# Reshaping a nanobody's interface with Helicobacter CutA

The starting design is a 125-residue nanobody, modelled with its CDR2 and CDR3 loops doing most of the work against CutA, a divalent-cation tolerance protein from Helicobacter. Every structure and binding effect described here is computed rather than measured.

Target sequence: MLVLLQTTNNNKEELLNISNMLLEKRLIACAQIHKVKSAYIWLDEIIKEKEFLLNCKTDSKNLKKIYKIIRKKHSYNIPEFITIKLKNVSKPYKKWLLQSCKNKYAQRF

Starting nanobody: QVQLVESGGGLVQAGGSLRLACIASGRSISDFPMAWFRQAPGKEREFVAAIQGIDGVTYYGESVKGRFTISRDNAKNTVYLQMNRLKPEDTAVYFCAALNGAKLNKYLPSSYQFWGQGTQVTVSS

The two are predicted to dock like this:
């Protein structure tokens, strides 16, 4: 099952380092980083801050390994780890995505 | 509000072991991450180890990985730091700390709201 994985951090370089590690390990097919404005409640106050959002496209069977890495490398106490199911993916992109997310037996196409 | 009291520090020869304890009162240690930091004279506080409250996942500083083990006993509301193969470079005041906040950096002392008074560990050569 193909998913979009999301996490945030106020440190862009940390997200770049995480995404590079996940790509090198073939745990994700690609990553995109966006600037965002975040708002949330903390100690009964609304906190607003600038953050970066990392989007990764991957196979859901990789999520356990990805979460272990994020828990250790992500500096936040409780890092965001949210997945969104991809309902429709074009056939060529789906094939590329799946091949990129697994170094199972060799580079096969 | 949570109060933290460290114990177990002392003088030990290089290569030796010590076990520190941090007794918490006021709140359960399962409510938030608990950590150990250390401060050598003239230096800033350094992250040593942390343990998550809910699932017990542990984190270690690079200089202590493989030698130190953080653990907890929820029934005694106590966090432990087992320190093995101690080196003179481990000489410091060791502090227990607790963090409350999702987006706070768990490796930085400035993220921690509650601190113990510290316990001295001295490793002689």
């Amino acid at each position: 099952m193909l998913v979009l994985l999301q996490t945030t951090n106020n440190n862009k370089e940390e997200l770049l380092n995480i995404s590079n590690m996940l790509l090198e390990k073939r745990l994700i097919a690609c990553a995109q980083i966006h600037k965002v404005k975040s708002a949330y409640i903390w100690l009964d106050e609304i906190i607003k801050e600038k953050e970066f959002l990392l989007n990764c496209k991957t196979d859901s069977k990789n999520l356990k390994k990805i979460y272990k890495i994020i828990r250790k490398k992500h500096s936040y106490n409780i890092p965001e780890f949210i997945t969104i199911k991809l309902k429709n993916v074009s056939k060529p992109y789906k094939k590329w995505l799946l091949q990129s997310c697994k170094n199972k037996y060799a580079q096969r196409f | 509000q949570v109060q933290l009291v460290e114990s177990g520090g002392g003088l030990v020869q290089a290569g030796g072991s010590l076990r520190l304890a941090c007794i918490a009162s006021g709140r359960s240690i399962s409510d938030f991450p608990m950590a150990w930091f250390r401060q050598a004279p003239g230096k800033e506080r350094e992250f040593v180890a942390a343990i998550q409250g809910i699932d017990g996942v542990t984190y270690y500083g690079e200089s202590v990985k493989g030698r130190f083990t953080i653990s907890r006993d929820n029934a005694k509301n106590t966090v432990y730091l087992q320190m093995n193969r101690l080196k003179p470079e481990d000489t410091a005041v060791y502090f227990c700390a607790a963090l409350n906040g999702a987006k706070l950096n768990k490796y930085l002392p400035s993220s921690y709201q509650f601190w113990g008074q510290g316990t001295q560990v001295t490793v002689s050569s």

Numbering runs sequentially along each chain, not by an antibody scheme. CDR3 follows the target loop from H74 to I78, hydrogen bonding to its backbone, while binder K103 reaches target E51 on a nearby strand. CDR2 meets a helix at target R71, and all three CDRs converge on target N77. Each mutant is built on, and compared with, the best design so far: the working design.

## 1. D55V, Y59F and Y107W

Binder D55 forms a salt bridge with target R71, and binder Y59 hydrogen bonds to the same arginine. Binder Y107 touches target S75 and bonds to the K72 backbone. Replacing all three is expected to hurt badly, and no reliable pose emerges. Losing the carboxylate and hydroxyl partners of R71 may contribute, but the substitutions cannot be separated.

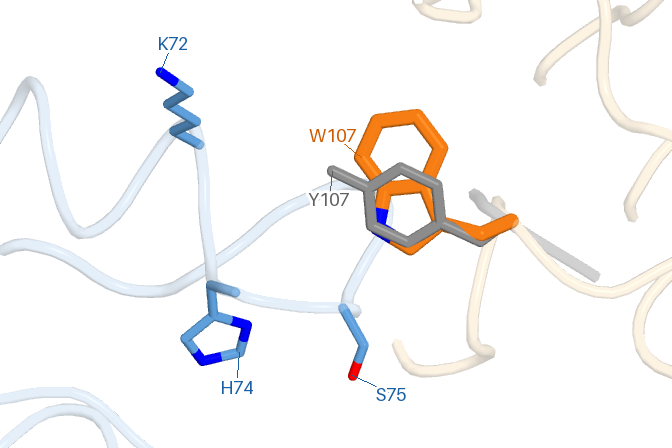
Y107W near target K72, H74 and S75, with the old side chain gray, the new one orange and target residues blue. Each close-up shows one of several predicted models, with close polar atoms joined by dashes; a bond that most other predictions lack is treated as absent in the text.

## 2. V57F

In CDR2, V57 rests against target R71. Phenylalanine here is expected to enhance affinity, and V57F enters the working design. The ring contacts both R71 and K72 on the target helix, probably lying across the nonpolar stems of these charged side chains. Binder K106 gains a hydrogen bond to the R71 backbone, while binder Y59 loses its bond to R71.

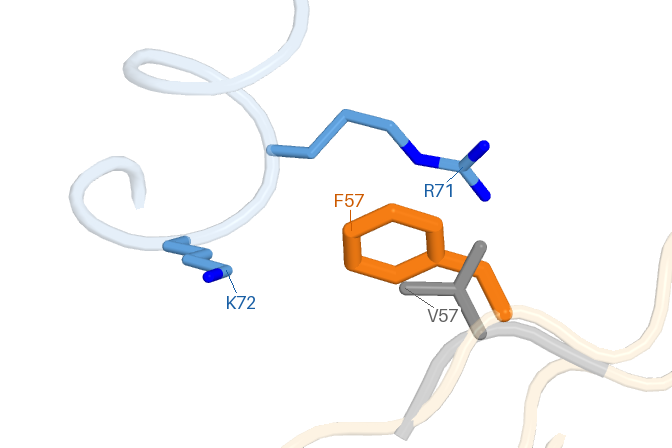
V57F beside target R71 and K72.

## 3. N100Q, K106R and Y107P

The backbone of binder N100 bonds to target W42. Binder K106 bonds to the target backbone at R71 and H74 through Y76, and binder Y107 does so at K72. This mutant is expected to reduce affinity and is dropped. Q100 only grazes W42, R106 loses the R71 bond, and P107 loses the K72 bond. New hydrogen bonds from binder Y59 and N105 apparently fail to compensate.

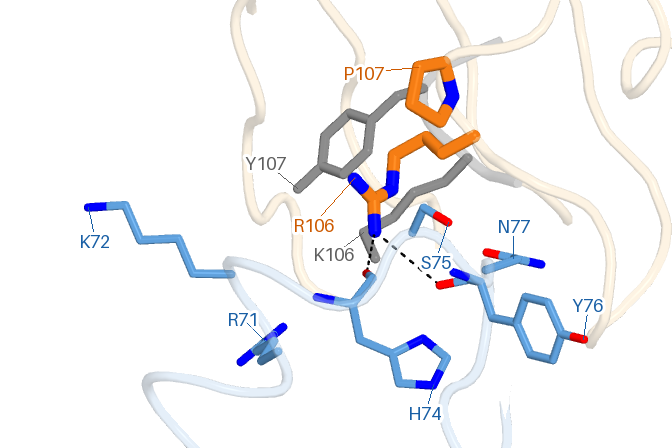
K106R and Y107P with target R71, K72 and H74 through N77.

## 4. A102V

Binder A102 pairs its backbone with target N77 and I78 and sits against I78. Valine is expected to hurt, so alanine stays. The backbone bonds survive and V102 reaches target W42, while binder K106 loses contact with target N77. These small shifts do not clearly explain the result.

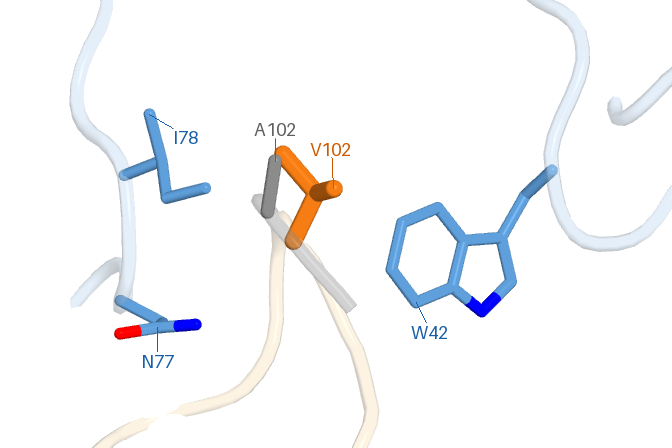
A102V with target W42, N77 and I78.

## 5. F57I

Binder F57 spans target R71 and K72. Swapping it for isoleucine is expected to reduce affinity sharply. I57 touches only R71, and binder K106 loses its bond to the R71 backbone. Hydrophobicity alone seems insufficient without the ring's reach.

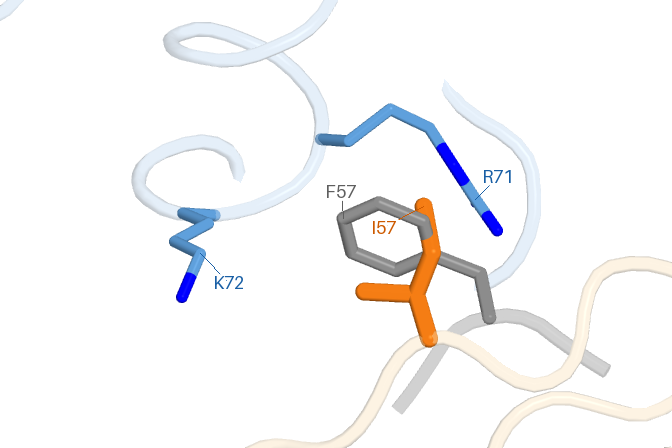
F57I beside target R71 and K72.

## 6. G101H, K106H and Q113Y

In CDR3, the G101 backbone bonds to target N77, K106 ties into the target backbone, and Q113 skims target W42. Together, these substitutions are expected to hurt severely. The nanobody has no dependable placement, so the cause is uncertain. Crowding at the former glycine and the loss of lysine's long reach are both plausible.

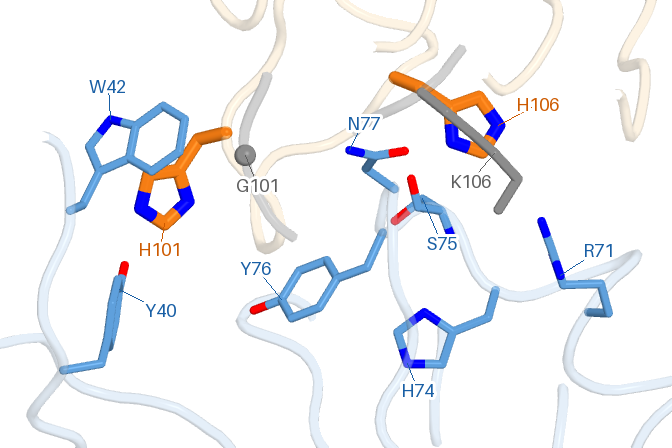
K106H and G101H with target Y40, W42, R71 and H74 through N77.

## 7. G101I

Binder G101, which bonds to target N77 through its backbone, now changes alone. Isoleucine is expected to reduce affinity greatly. It keeps that bond and touches target W42, and binder Y59 regains a bond to target R71, so the contacts do not explain the loss. Perhaps CDR3 needs a backbone shape that glycine adopts easily.

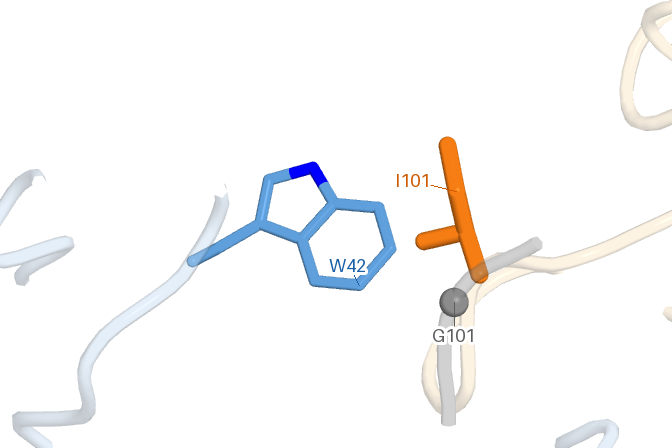
G101I next to target W42.

## 8. P33L, N100Y and A102V

In CDR1, P33 touches target N77. In CDR3, N100 bonds through its backbone to target W42, and A102 pairs with target N77 and I78. The combination is expected to help, and all three substitutions join the working design.

L33 keeps the N77 contact, Y100 lies against W42, and V102 preserves the backbone pairing. Binder F57 extends to target K68, while binder Q52 loses its bond to the N77 backbone. Aromatic contact with W42 is an appealing explanation, though N100Y is not tested alone. Since A102V was unfavorable by itself, its companions probably outweigh it or change how it fits.

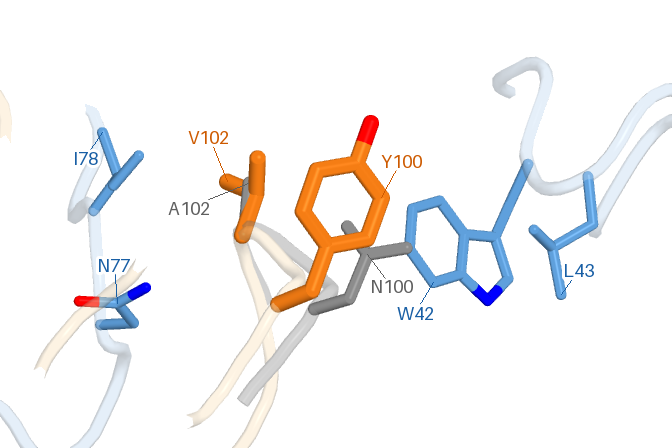
A102V and N100Y with target W42, L43, N77 and I78.

## 9. L33D, F57W and N105I

Binder L33 contacts target N77, binder F57 covers target K68, R71 and K72, and binder N105 touches target S75. This set is expected to hurt considerably and is discarded. D33 hydrogen bonds to N77 and I105 stays on S75, but W57 misses K72, and binder V102 loses its backbone pairing with target N77 and I78. That disruption may matter more than the new bonds.

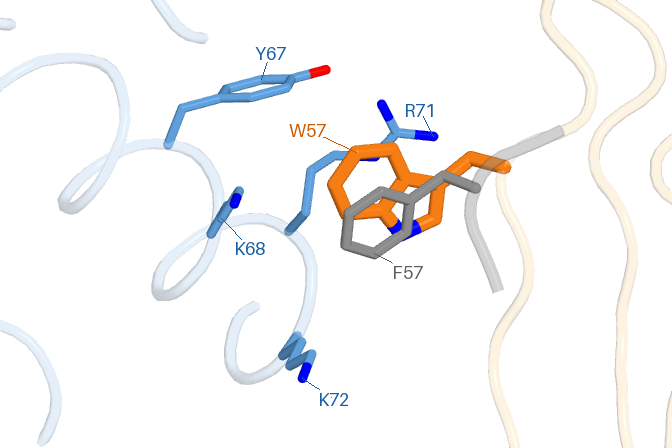
F57W with target Y67, K68, R71 and K72.

## 10. I54V, G101T and Y107P

Binder I54 has no consistent target contact, while binder G101 and Y107 hydrogen bond to target N77 and K72, respectively. The mutant is expected to reduce affinity steeply, and its pose is too uncertain to read. The result fits earlier losses on replacing G101, without isolating that substitution.

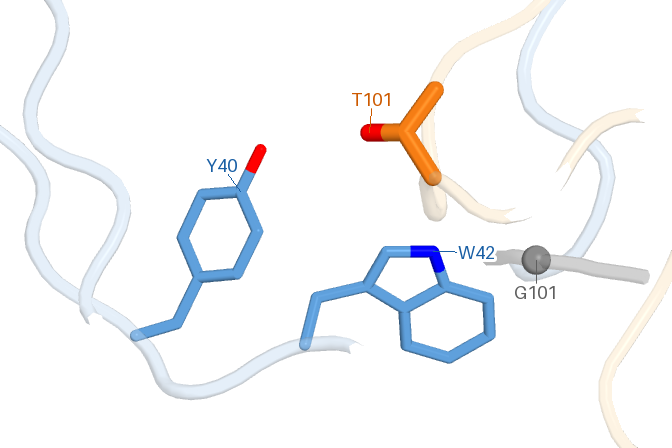
G101T near target Y40 and W42.

## 11. L33F, F57Y and L104V

Binder L33 touches target N77, binder L104 pairs with that residue's backbone, and binder F57 lies along the target helix. These changes are expected to hurt. F33 and V104 still engage N77, but Y57 holds only target R71, and binder Y100 loses its contact with target W42. Thinner packing at both sites is a likely cost.

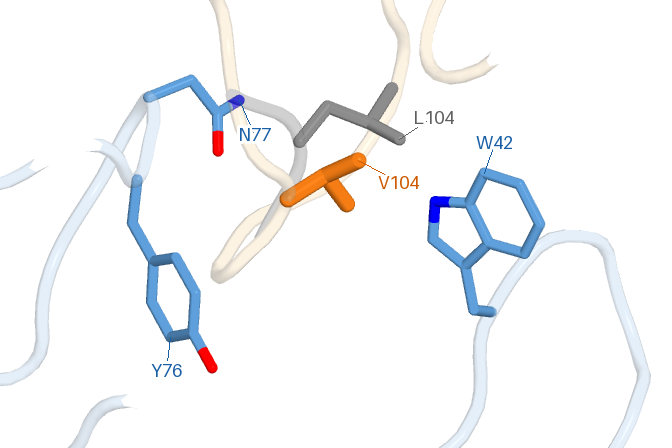
L104V with target W42, Y76 and N77.

## 12. L33D

Here the only change is to binder L33, which sits against target N77. Aspartate is expected to reduce affinity substantially. D33 hardly reaches N77, and binder V102 loses its backbone bond to that residue. Binder K65 also ends up near the like-charged target K72. A short, charged side chain seems to unsettle the arrangement around N77.

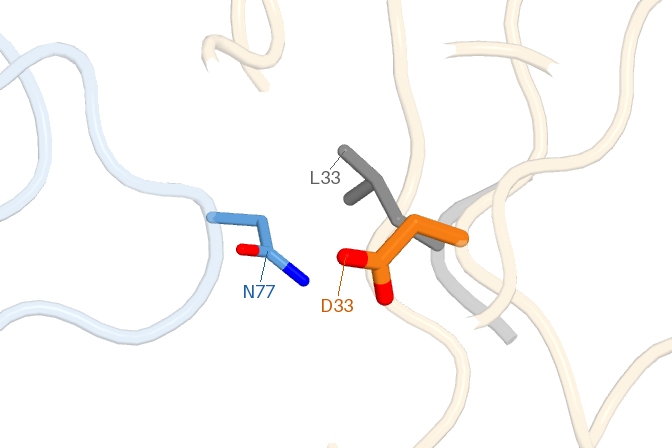
L33D beside target N77.

## 13. L33A, F57D and Y100L

Binder L33, F57 and Y100 rest on the target's N77, helix and W42, respectively. Shrinking all three is expected to hurt. A33 scarcely contacts N77, although L100 still meets W42. D57 forms a salt bridge with target R71 as binder D55 loses its own, so the mutant appears to give up packing merely to relocate a charge pair.

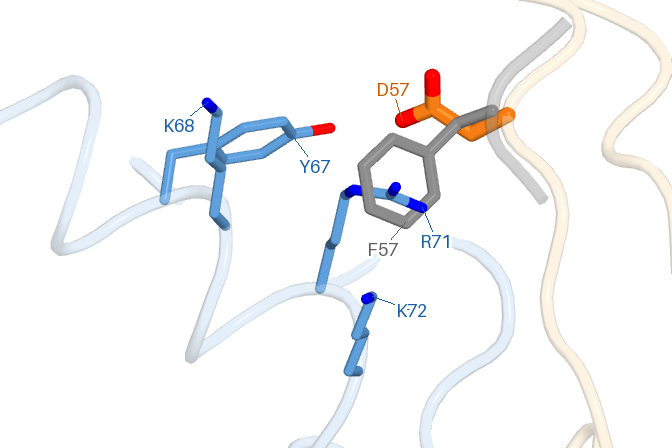
F57D with target Y67, K68, R71 and K72.

## 14. Y59Q

Binder Y59 leans on target R71 and K72. Glutamine is expected to leave affinity about the same, and the working design keeps tyrosine. Q59 hydrogen bonds to the R71 backbone, which may offset the lost ring contacts.

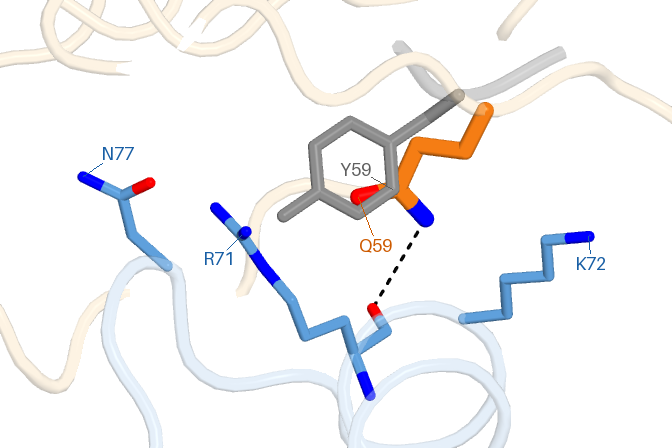
Y59Q with target R71, K72 and N77.

## 15. F57I

This substitution returns in a background where binder F57 touches target K68 as well as R71 and K72. It is expected to reduce affinity. I57 only brushes R71, binder K103 loses a salt bridge to target E49, and binder K106 loses its hold on target R71 and N77. The ring may help seat CDR3 as well as cover the helix.

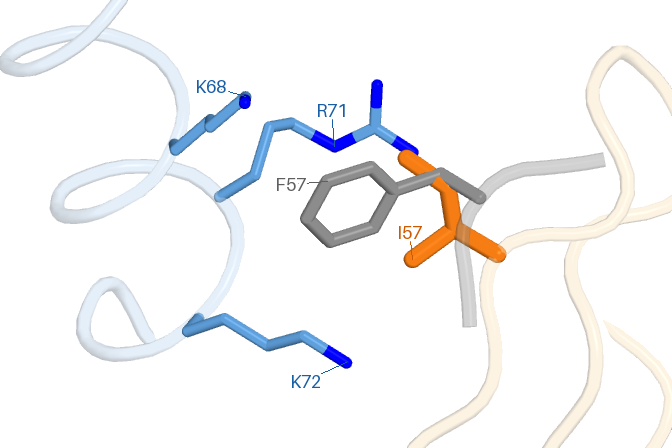
F57I beside target K68, R71 and K72.

## 16. Y59E

Binder Y59, lying against the positively charged target R71 and K72, becomes glutamate. The change is expected to hurt. E59 makes only glancing contact and no salt bridge, and binder F57 slips off target K68. Since the similarly sized glutamine is tolerated, the likely problem is a charge that finds no partner.

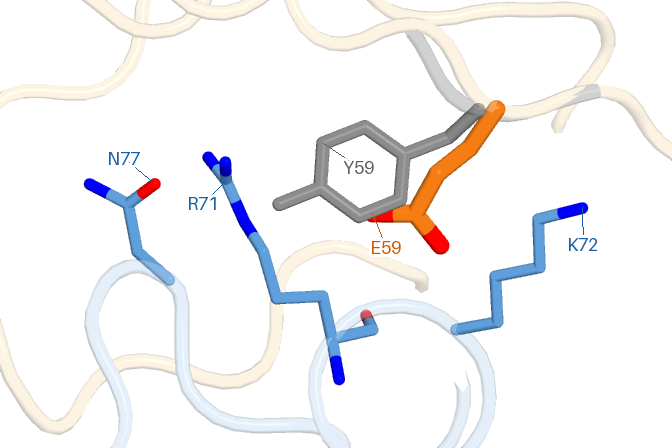
Y59E with target R71, K72 and N77.

## 17. L33Y

Tyrosine replaces binder L33 against target N77. It is expected to hurt a great deal. Y33 adds a hydrogen bond to the N77 backbone, but binder Q52 loses its bond to N77, and binder V102 loses its pairing with target N77 and I78. The larger ring probably makes its contact at its neighbors' expense.

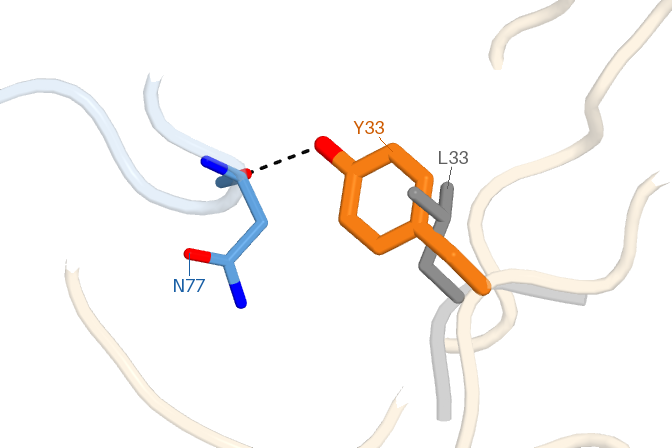
L33Y beside target N77.

## 18. K103N

Binder K103 lies against target Y40 and Y76 and forms salt bridges with target E49 and E51. Asparagine is expected to reduce affinity sharply. N103 keeps the tyrosine contacts and hydrogen bonds to E49, but the salt bridges vanish. This acidic patch appears to need a long, positively charged partner.

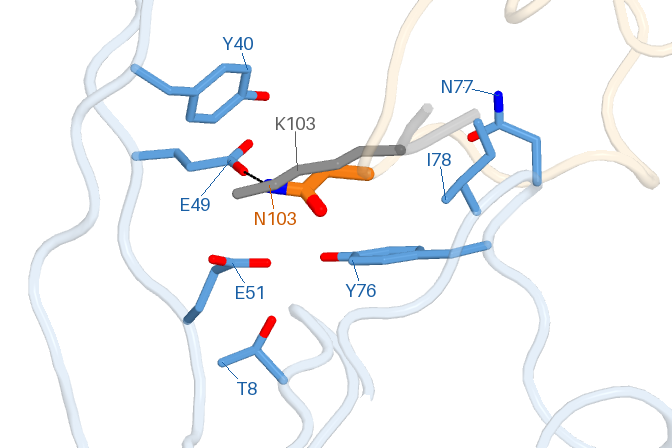
K103N with target residues including Y40, E49, E51 and Y76.

## The final design and what CutA wants

The best design overall is mutant 8, carrying P33L, V57F, N100Y and A102V. Together these are expected to enhance affinity greatly over the start, though the predicted interface is only moderately confident.

Final nanobody: QVQLVESGGGLVQAGGSLRLACIASGRSISDFLMAWFRQAPGKEREFVAAIQGIDGFTYYGESVKGRFTISRDNAKNTVYLQMNRLKPEDTAVYFCAALYGVKLNKYLPSSYQFWGQGTQVTVSS

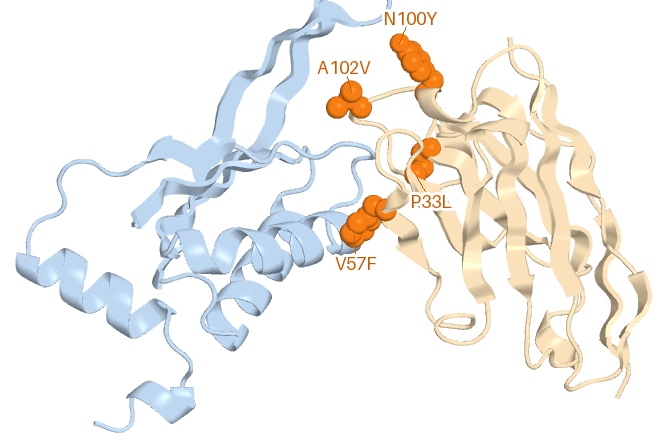
The final complex, with the target pale blue, the binder pale orange and side chains that differ from the start as orange spheres.

The predictions favor a binder that preserves CDR3's hydrogen bonds to the target loop around N77. On the binder, that means glycine at 101, undisturbed backbone pairing at 102 and 104, and probably K106 and Y107, which were changed only alongside other residues. Binder K103 supplies the positive charge for target E49 and E51.

Around that core, they favor phenylalanine at binder position 57 to cover the target helix, with binder D55 paired to target R71. Leucine at 33 and tyrosine at 100 suit target N77 and W42, respectively, although their benefit is seen only in combination. Position 59 accepts tyrosine or glutamine.

They argue against bulk at 101, an acidic or aromatic residue at 33, a smaller side chain at 57, and glutamate at 59, despite the positive charges nearby. Here, a new contact does not appear to repay the loss of backbone pairing with the target loop.